Reshaping a minibinder against FabZ

The starting design is a 91-residue helical minibinder that lays its third and fourth helices against the gammaproteobacterial 3-hydroxyacyl-[acyl-carrier-protein] dehydratase FabZ.

Target sequence: MIEHTEILPILPQRYPFLLVDRVLEVVPGEYCVAVKNITANEPQFTGHFPGNPIFPGMMLLEAMAQTAGVLAVKTRSEGLRERTAAVFVGVDNVRFRRPAIPGDQIIMRAELVTTKRNIWKFRCEAKIDGVLAAEAEILLTEKNL

Starting binder: SREFYRKLADELEGFLEAIEGKSKEEGRKIRREVSKRVRKLFNKYMKEEKDEELRNEAKMLFAGAMLFMPLAVELGSTRLLRLEIEFSRKR

Predicted starting complex, target first:
Amino acid sequence: MIEHTEILPILPQRYPFLLVDRVLEVVPGEYCVAVKNITANEPQFTGHFPGNPIFPGMMLLEAMAQTAGVLAVKTRSEGLRERTAAVFVGVDNVRFRRPAIPGDQIIMRAELVTTKRNIWKFRCEAKIDGVLAAEAEILLTEKNL
Amino acid sequence: SREFYRKLADELEGFLEAIEGKSKEEGRKIRREVSKRVRKLFNKYMKEEKDEELRNEAKMLFAGAMLFMPLAVELGSTRLLRLEIEFSRKR
Repeated sequence: MIEHTEILPILPQRYPFLLVDRVLEVVPGEYCVAVKNITANEPQFTGHFPGNPIFPGMMLLEAMAQTAGVLAVKTRSEGLRERTAAVFVGVDNVRFRRPAIPGDQIIMRAELVTTKRNIWKFRCEAKIDGVLAAEAEILLTEKNL
Repeated sequence: SREFYRKLADELEGFLEAIEGKSKEEGRKIRREVSKRVRKLFNKYMKEEKDEELRNEAKMLFAGAMLFMPLAVELGSTRLLRLEIEFSRKR
């Protein structure tokens, strides 16, 4: 398990775009499981009363990409290198099936599919209460900051 | 059904073009106008579409549009909005 403060040196994103609250399990070279809790106090809901407090689909995609980023960093033999980031390159086969709303806990799973040259491909999913909410194939590259 | 995705992408792309080089105050005015049009598109689609998965997808895209346009104006952050445009174009 990786507590939130330990994620800060792994991922370059910061508030309000850091979307991994906690890592539950990481198996280098295989998979990472992470958590994003959706609360009534999320910044995306501040100052808006549309009567529709739904976590945006592209933010759910970002949360899955950040989970893959953790896996990428942990899979390198040197682990947490200062000024190294996993940079988003692209996505394929994106599906959004169920909205996330306040009170939901999103469980993201990123599974390493392959590495080819400097491109890392992941199969990612997000579940709420064990039900698939989103899935995507995510491409990252590793970049020195 | 593809009409919603195409028109949503058109509005969001036009929004990005319209705010280019504008002050935050001008950008906020443009955002309010585009938000009204996007809401109309969304409401029309929700009256017509009966497939629950497509309805859920549209809700998630609408939530994104309402958040990502202000982010572009206030913080200059356009990445999530561009991802939504790309997704909508491919849909």

Helix 3 crosses several target loops, while helix 4 rests on the target's M58 and nearby strand residues. All structures and outcomes here are predictions, so experiments might disagree. Each variant makes swaps in the template, the best binder so far. Residues belong to the binder unless assigned to the target.

Problem. In helix 3, K59 touches target I54, and L71 touches target F17. In which direction does K59E/L71F push predicted binding?

Solution. Sharply downward. No reliable pose emerges, so contacts cannot show which swap is responsible.

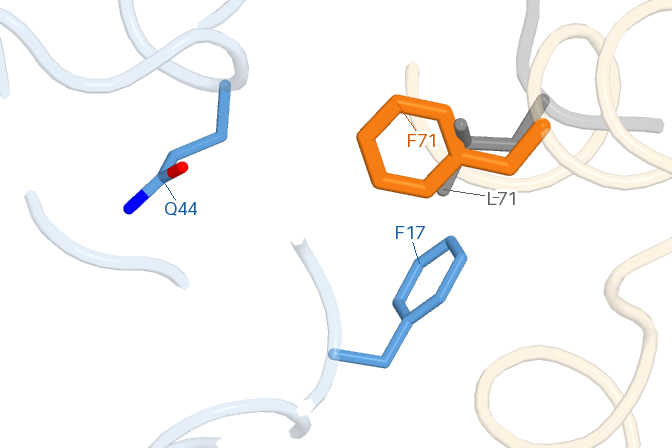
L71F near target F17 and Q44, with the old side chain gray, the new one orange and target residues blue. Here and below, any dashes link polar atoms that lie close in one sampled model; the description keeps to bonds found in a majority of the models.

Problem. R39 in helix 2 has no steady contact, while R79 in helix 4 forms a salt bridge with target E62. Is R39E/R79F favourable or unfavourable for modelled binding?

Solution. Unfavourable. F79 meets target F88, which may not repay the lost charge pair, though R39E could also contribute.

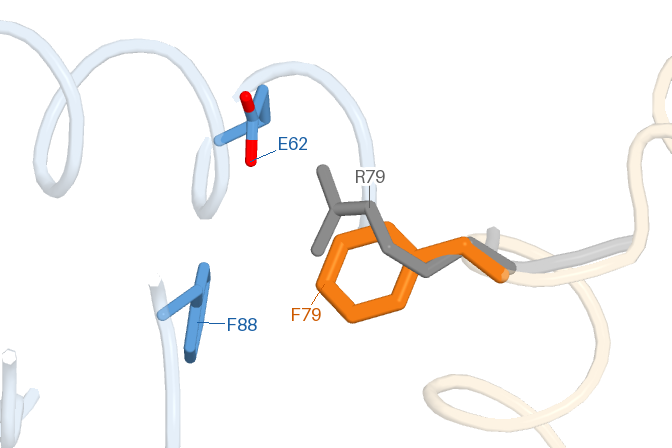
R79F beside target E62 and F88.

Problem. In helix 3, E57 lies against target F96, and L67 against target Q44. Is E57F/L67I predicted to gain affinity?

Solution. No, predicted affinity falls steeply. The binder cannot be placed confidently, leaving the cause open.

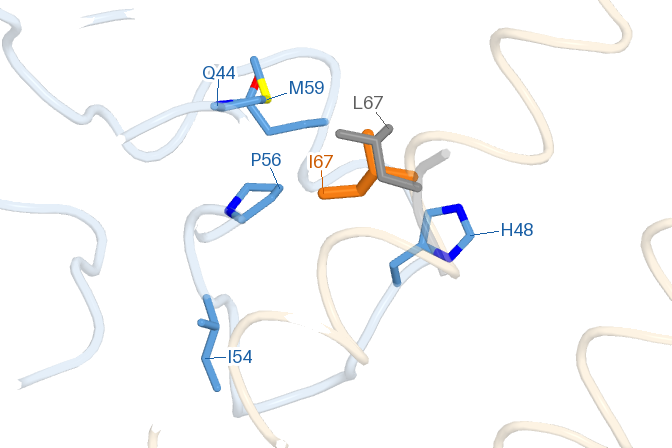
L67I among target Q44, H48 and P56.

Problem. In helix 3, L61 grazes target M58, and P70 has no steady partner. In which direction does L61V/P70K push computed binding?

Solution. Upward, and this becomes the template. V61 meets target F96, and K70 hydrogen-bonds to target H48. Removing proline may also steady the helix, but neither swap is tested alone.

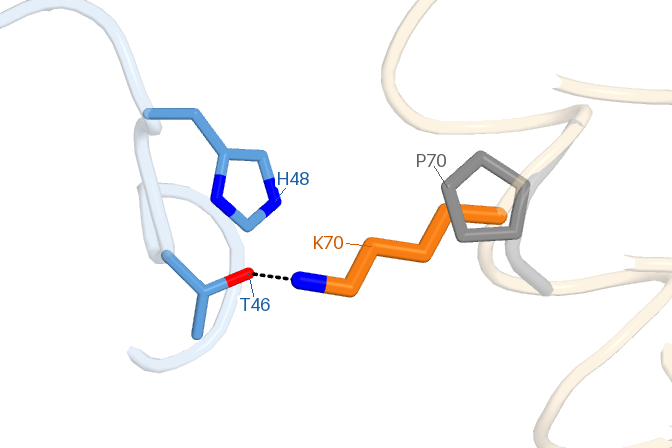
P70K beside target T46 and H48.

Problem. L75, at the end of helix 3, brushes target P16 and F17. Is L75T favourable or unfavourable for predicted binding?

Solution. Favourable, and it is kept. T75 makes no steady contact, but M66 now reaches target H48, while L83 and E84 leave target M58. Perhaps the smaller, polar residue lets the binder resettle.

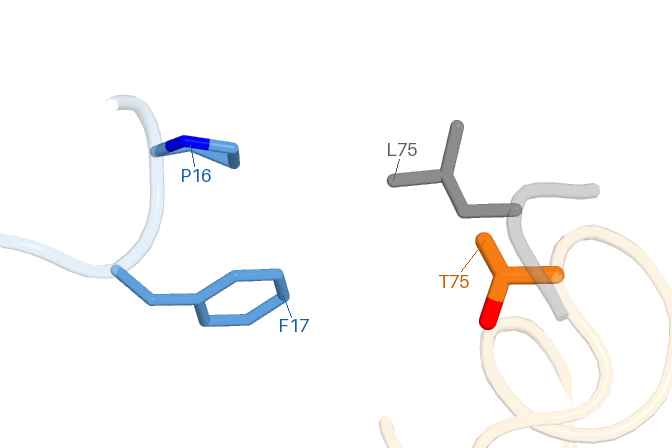
L75T near target P16 and F17.

Problem. In helix 3, M60 shares a backbone hydrogen bond with target G57 and nestles against target F96, R98 and P99. G64 skims target P56. Does M60L/G64W gain affinity in the model?

Solution. No, modelled affinity drops greatly. No dependable pose remains, possibly because tryptophan cannot fit where glycine sat, or leucine cannot match methionine's reach.

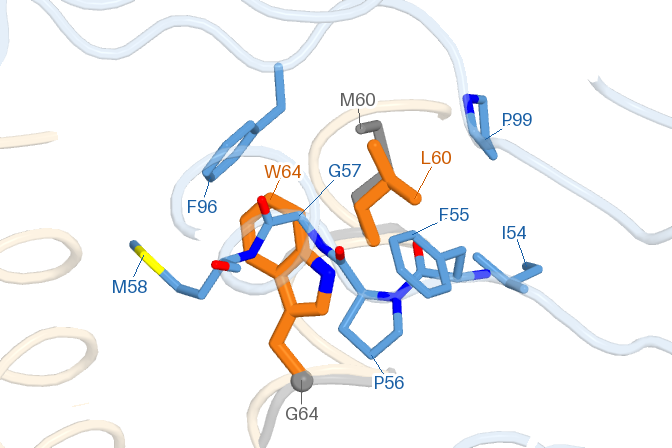
M60L/G64W laid onto the template's pose, near target P56, G57 and F96.

Problem. A63, a turn beyond M60 and its contacts around target G57, touches target F49, I54 and P56. In which direction does M60L/A63E push predicted binding?

Solution. Far downward, again without a reliable pose. Burying a charge among hydrophobic residues is probably costly, although M60L could underlie both losses.

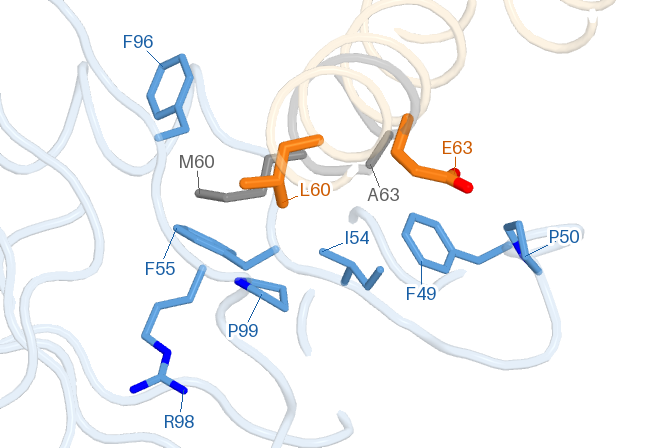
M60L/A63E among target F49, I54 and F96.

Problem. E84 in helix 4 only grazes target M58. Is E84W favourable or unfavourable for computed binding?

Solution. Strongly unfavourable. The pose becomes uncertain, suggesting too little room for tryptophan.

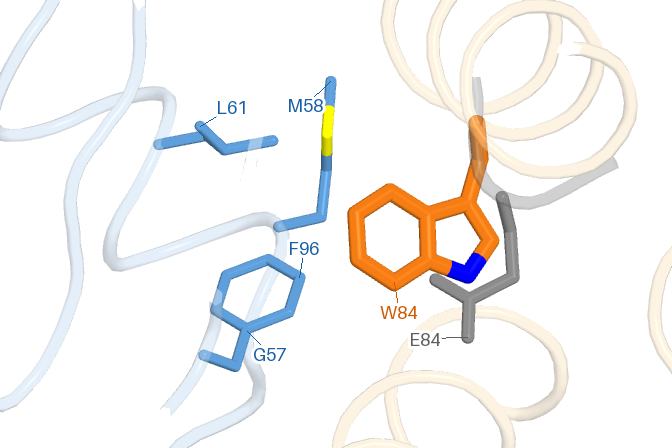
E84W near target G57, M58 and F96.

Problem. In helix 3, F62 rests on target F49, and L71 on target F17. Is F62R/L71F expected to gain affinity?

Solution. No, it reduces predicted affinity. Both new residues keep those partners, so the contacts explain little. Arginine may suit an aromatic neighbour less well here than phenylalanine does.

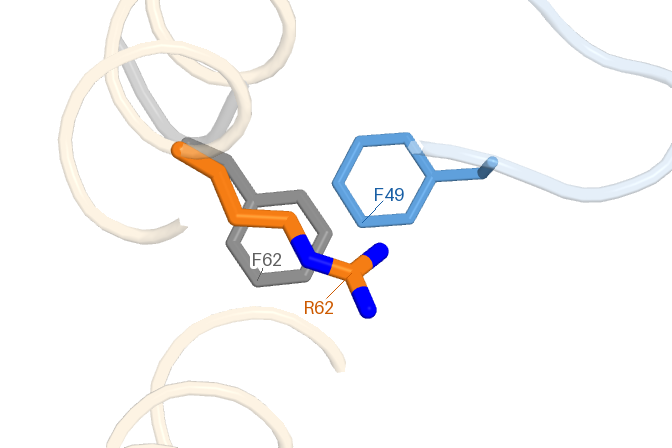
F62R beside target F49.

Problem. L83 in helix 4 leans on target F88. In which direction does L83Y push modelled binding?

Solution. Steeply downward. Y83 still touches target F88, so the contacts give no explanation, though the bulkier ring may fit poorly.

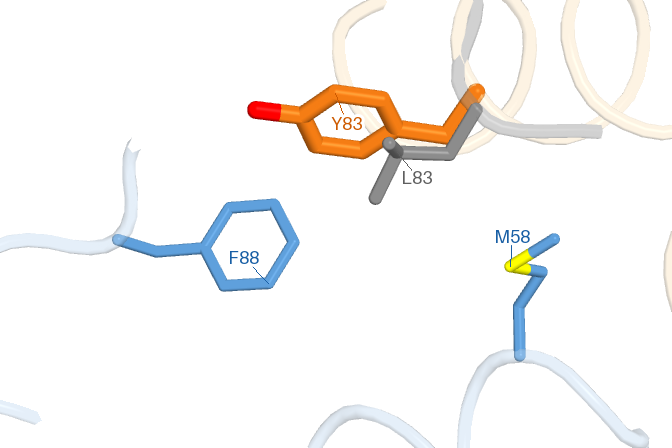
L83Y beside target M58 and F88.

Problem. E57 now only brushes target F96. Is E57I favourable or unfavourable for predicted binding?

Solution. Very unfavourable. I57 settles against target F96, but V61 loses that contact, and target R97 loses its salt bridge with E53 and its backbone hydrogen bond with N56. These losses plausibly outweigh the new packing.

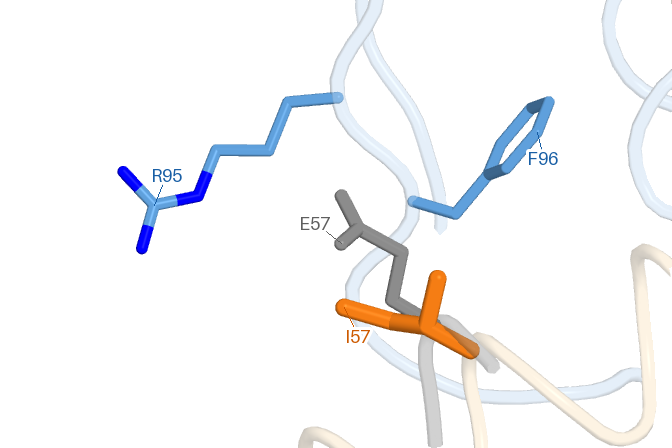
E57I near target R95 and F96.

Problem. L67 touches target Q44 and H48, its backbone hydrogen-bonding to the latter. Is L67Y a predicted gain-of-affinity swap?

Solution. Yes, computed affinity improves, and the template takes it on. Y67 spans target P43, Q44 and M59, while K70 gains a hydrogen bond to target T46. A ring with a polar tip seems to suit this partly polar patch.

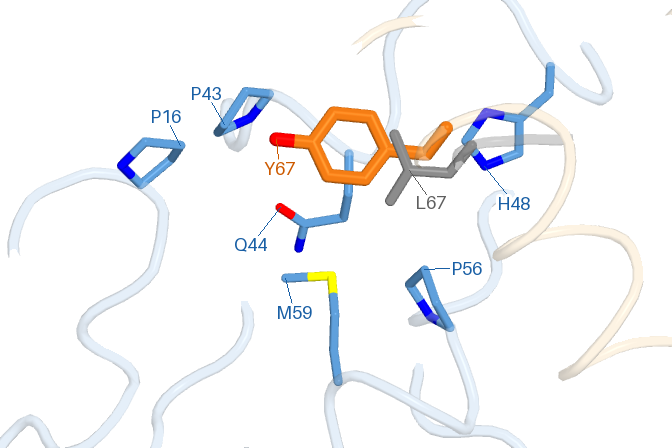
L67Y among target P43, Q44 and M59.

Problem. In helix 4, L80 touches target F17 and E62, and K90 hydrogen-bonds to the backbone of target V91. In which direction does L80M/K90Y push predicted binding?

Solution. Nowhere much, and the template stays. M80 reaches target F17, M58 and M59, but Y90 has no steady partner. Gain and loss may cancel.

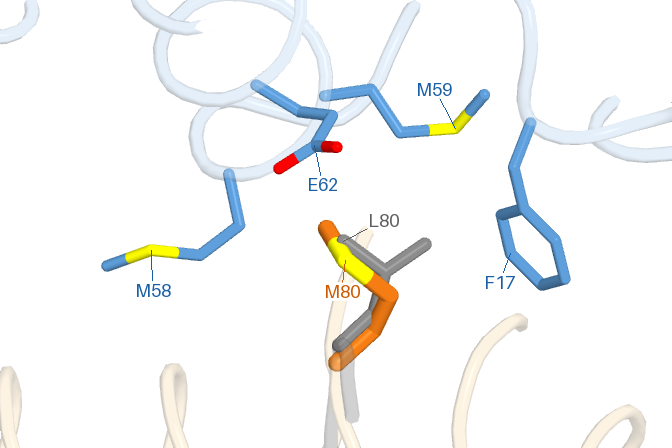
L80M among target F17, M58, M59 and E62.

Problem. E57 contacts target F96, while F87 in helix 4 sits against target M58, V94 and F96. Is E57Q/F87R favourable or unfavourable for modelled binding?

Solution. Highly unfavourable. Q57 keeps its partner, but R87 touches target M58 and V91, leaving the other two. Charge probably suits this hydrophobic patch badly, though E57Q may share the blame.

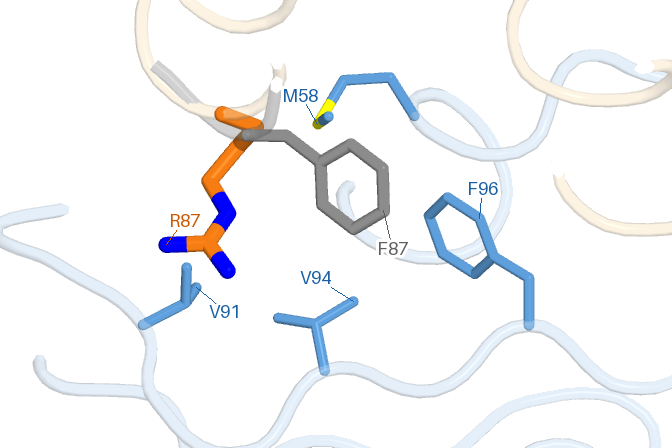
F87R among target M58, V91, V94 and F96.

Problem. N56 in helix 3 hydrogen-bonds to the backbone of target R97 and touches target P99. E86 in helix 4 lacks a steady contact. Does N56L/E86M gain predicted affinity?

Solution. Yes, it improves in the model, and both swaps are carried forward. L56 lies along target R97, R98 and P99, and M86 along target F88, V89, G90 and V91. Added nonpolar packing at either site could explain the gain.

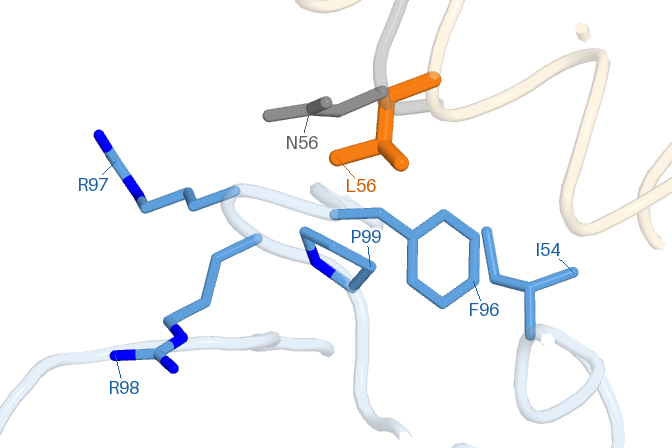
N56L beside target R97, R98 and P99.

Problem. E57 touches target F96, and S77, in the loop before helix 4, touches target F17. In which direction does E57W/S77V push computed binding?

Solution. Sharply downward. V77 keeps its partner, and W57 adds contact with target R95 and a hydrogen bond to the backbone of target F96. However, L56, M60 and L71 lose target R97, I54 and F17 respectively, hinting at a shifted helix.

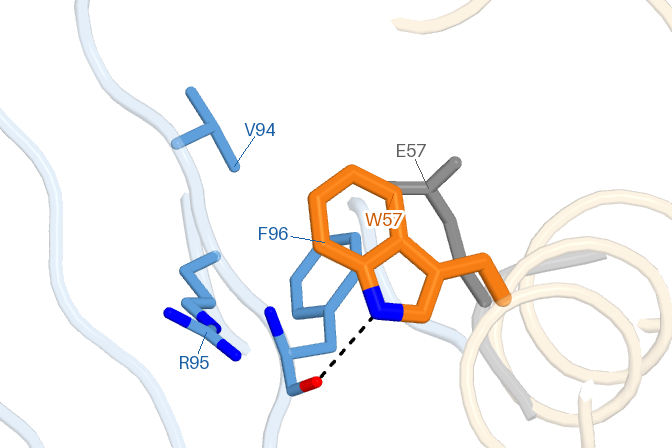
E57W near target V94, R95 and F96.

Problem. F68 in helix 3 covers target P56, M58 and M59, and L83 meets target M58 and F88. Is F68H/L83V favourable or unfavourable for predicted binding?

Solution. Unfavourable. H68 retains only target M59, while V83 keeps its partners. Reduced hydrophobic cover at position 68 is a likely cause, though it is not isolated.

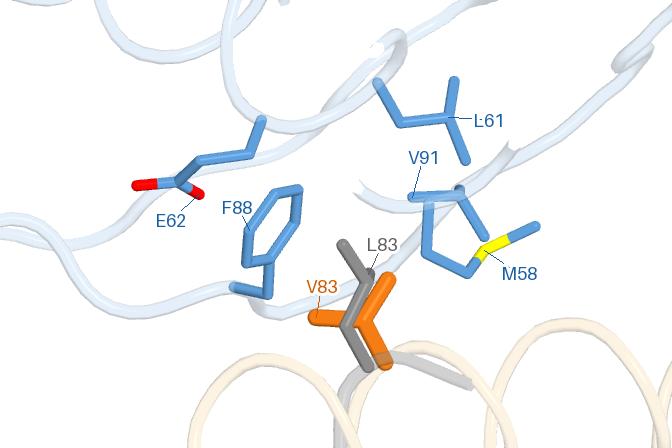
L83V near target M58 and F88.

Problem. L80 now rests against target E62. Is L80Y expected to gain affinity?

Solution. No, predicted affinity is about unchanged, and the template stays. Y80 touches target F17, M59 and E62, but R79 loses its hydrogen bond to the backbone of target A86 and some packing, perhaps offsetting the gain.

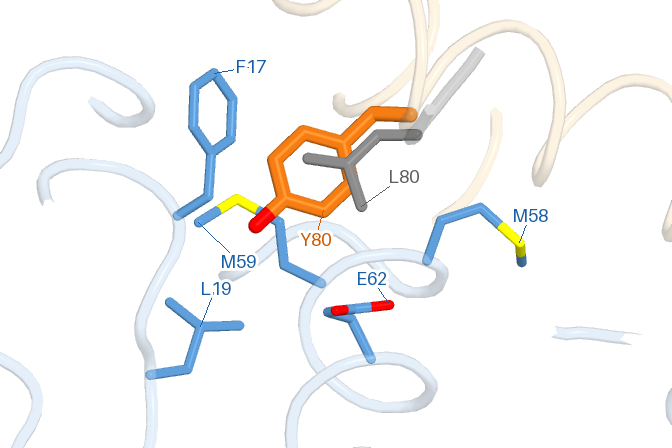
L80Y among target F17, M59 and E62.

The best design carries N56L/L61V/L67Y/P70K/L75T/E86M and is predicted to bind far better than the start, with a confidently modelled interface.

Final binder: SREFYRKLADELEGFLEAIEGKSKEEGRKIRREVSKRVRKLFNKYMKEEKDEELRLEAKMVFAGAMYFMKLAVETGSTRLLRLEIMFSRKR

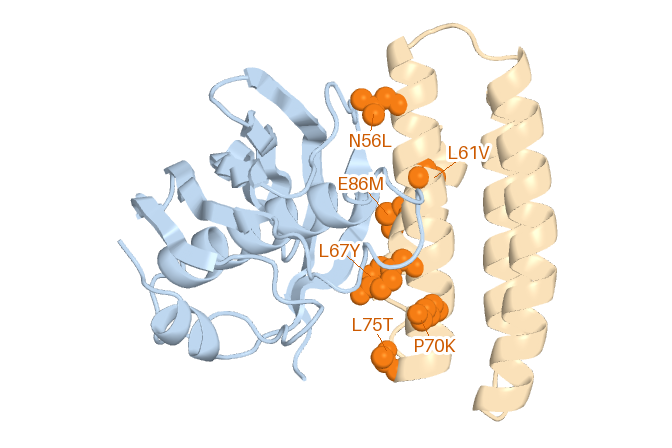
The final complex, with the target pale blue, the binder pale orange and changed side chains as orange spheres.

The predictions favour a hydrophobic centre, with M60, F68 and F87 covering the target's surface from P56 to M59 and around F96, and leucine at 83 against target F88. Around it they favour tyrosine at 67 and a small polar threonine at 75. Nonpolar L56 and M86 help as a pair, as do V61 and K70. The best design also keeps charge pairs from E53, R79 and K90 to target R95, E62 and D92 respectively, while position 80 tolerates larger side chains.

The predictions argue against tyrosine at 83, tryptophan at 84 and replacing E57, since every variant that does so fares much worse. Paired swaps suggest, less firmly, avoiding leucine at 60, bulk at 64, charge at 63 or 87, and a polar ring at 68. A new contact seems worthwhile only when it outweighs what its neighbours give up.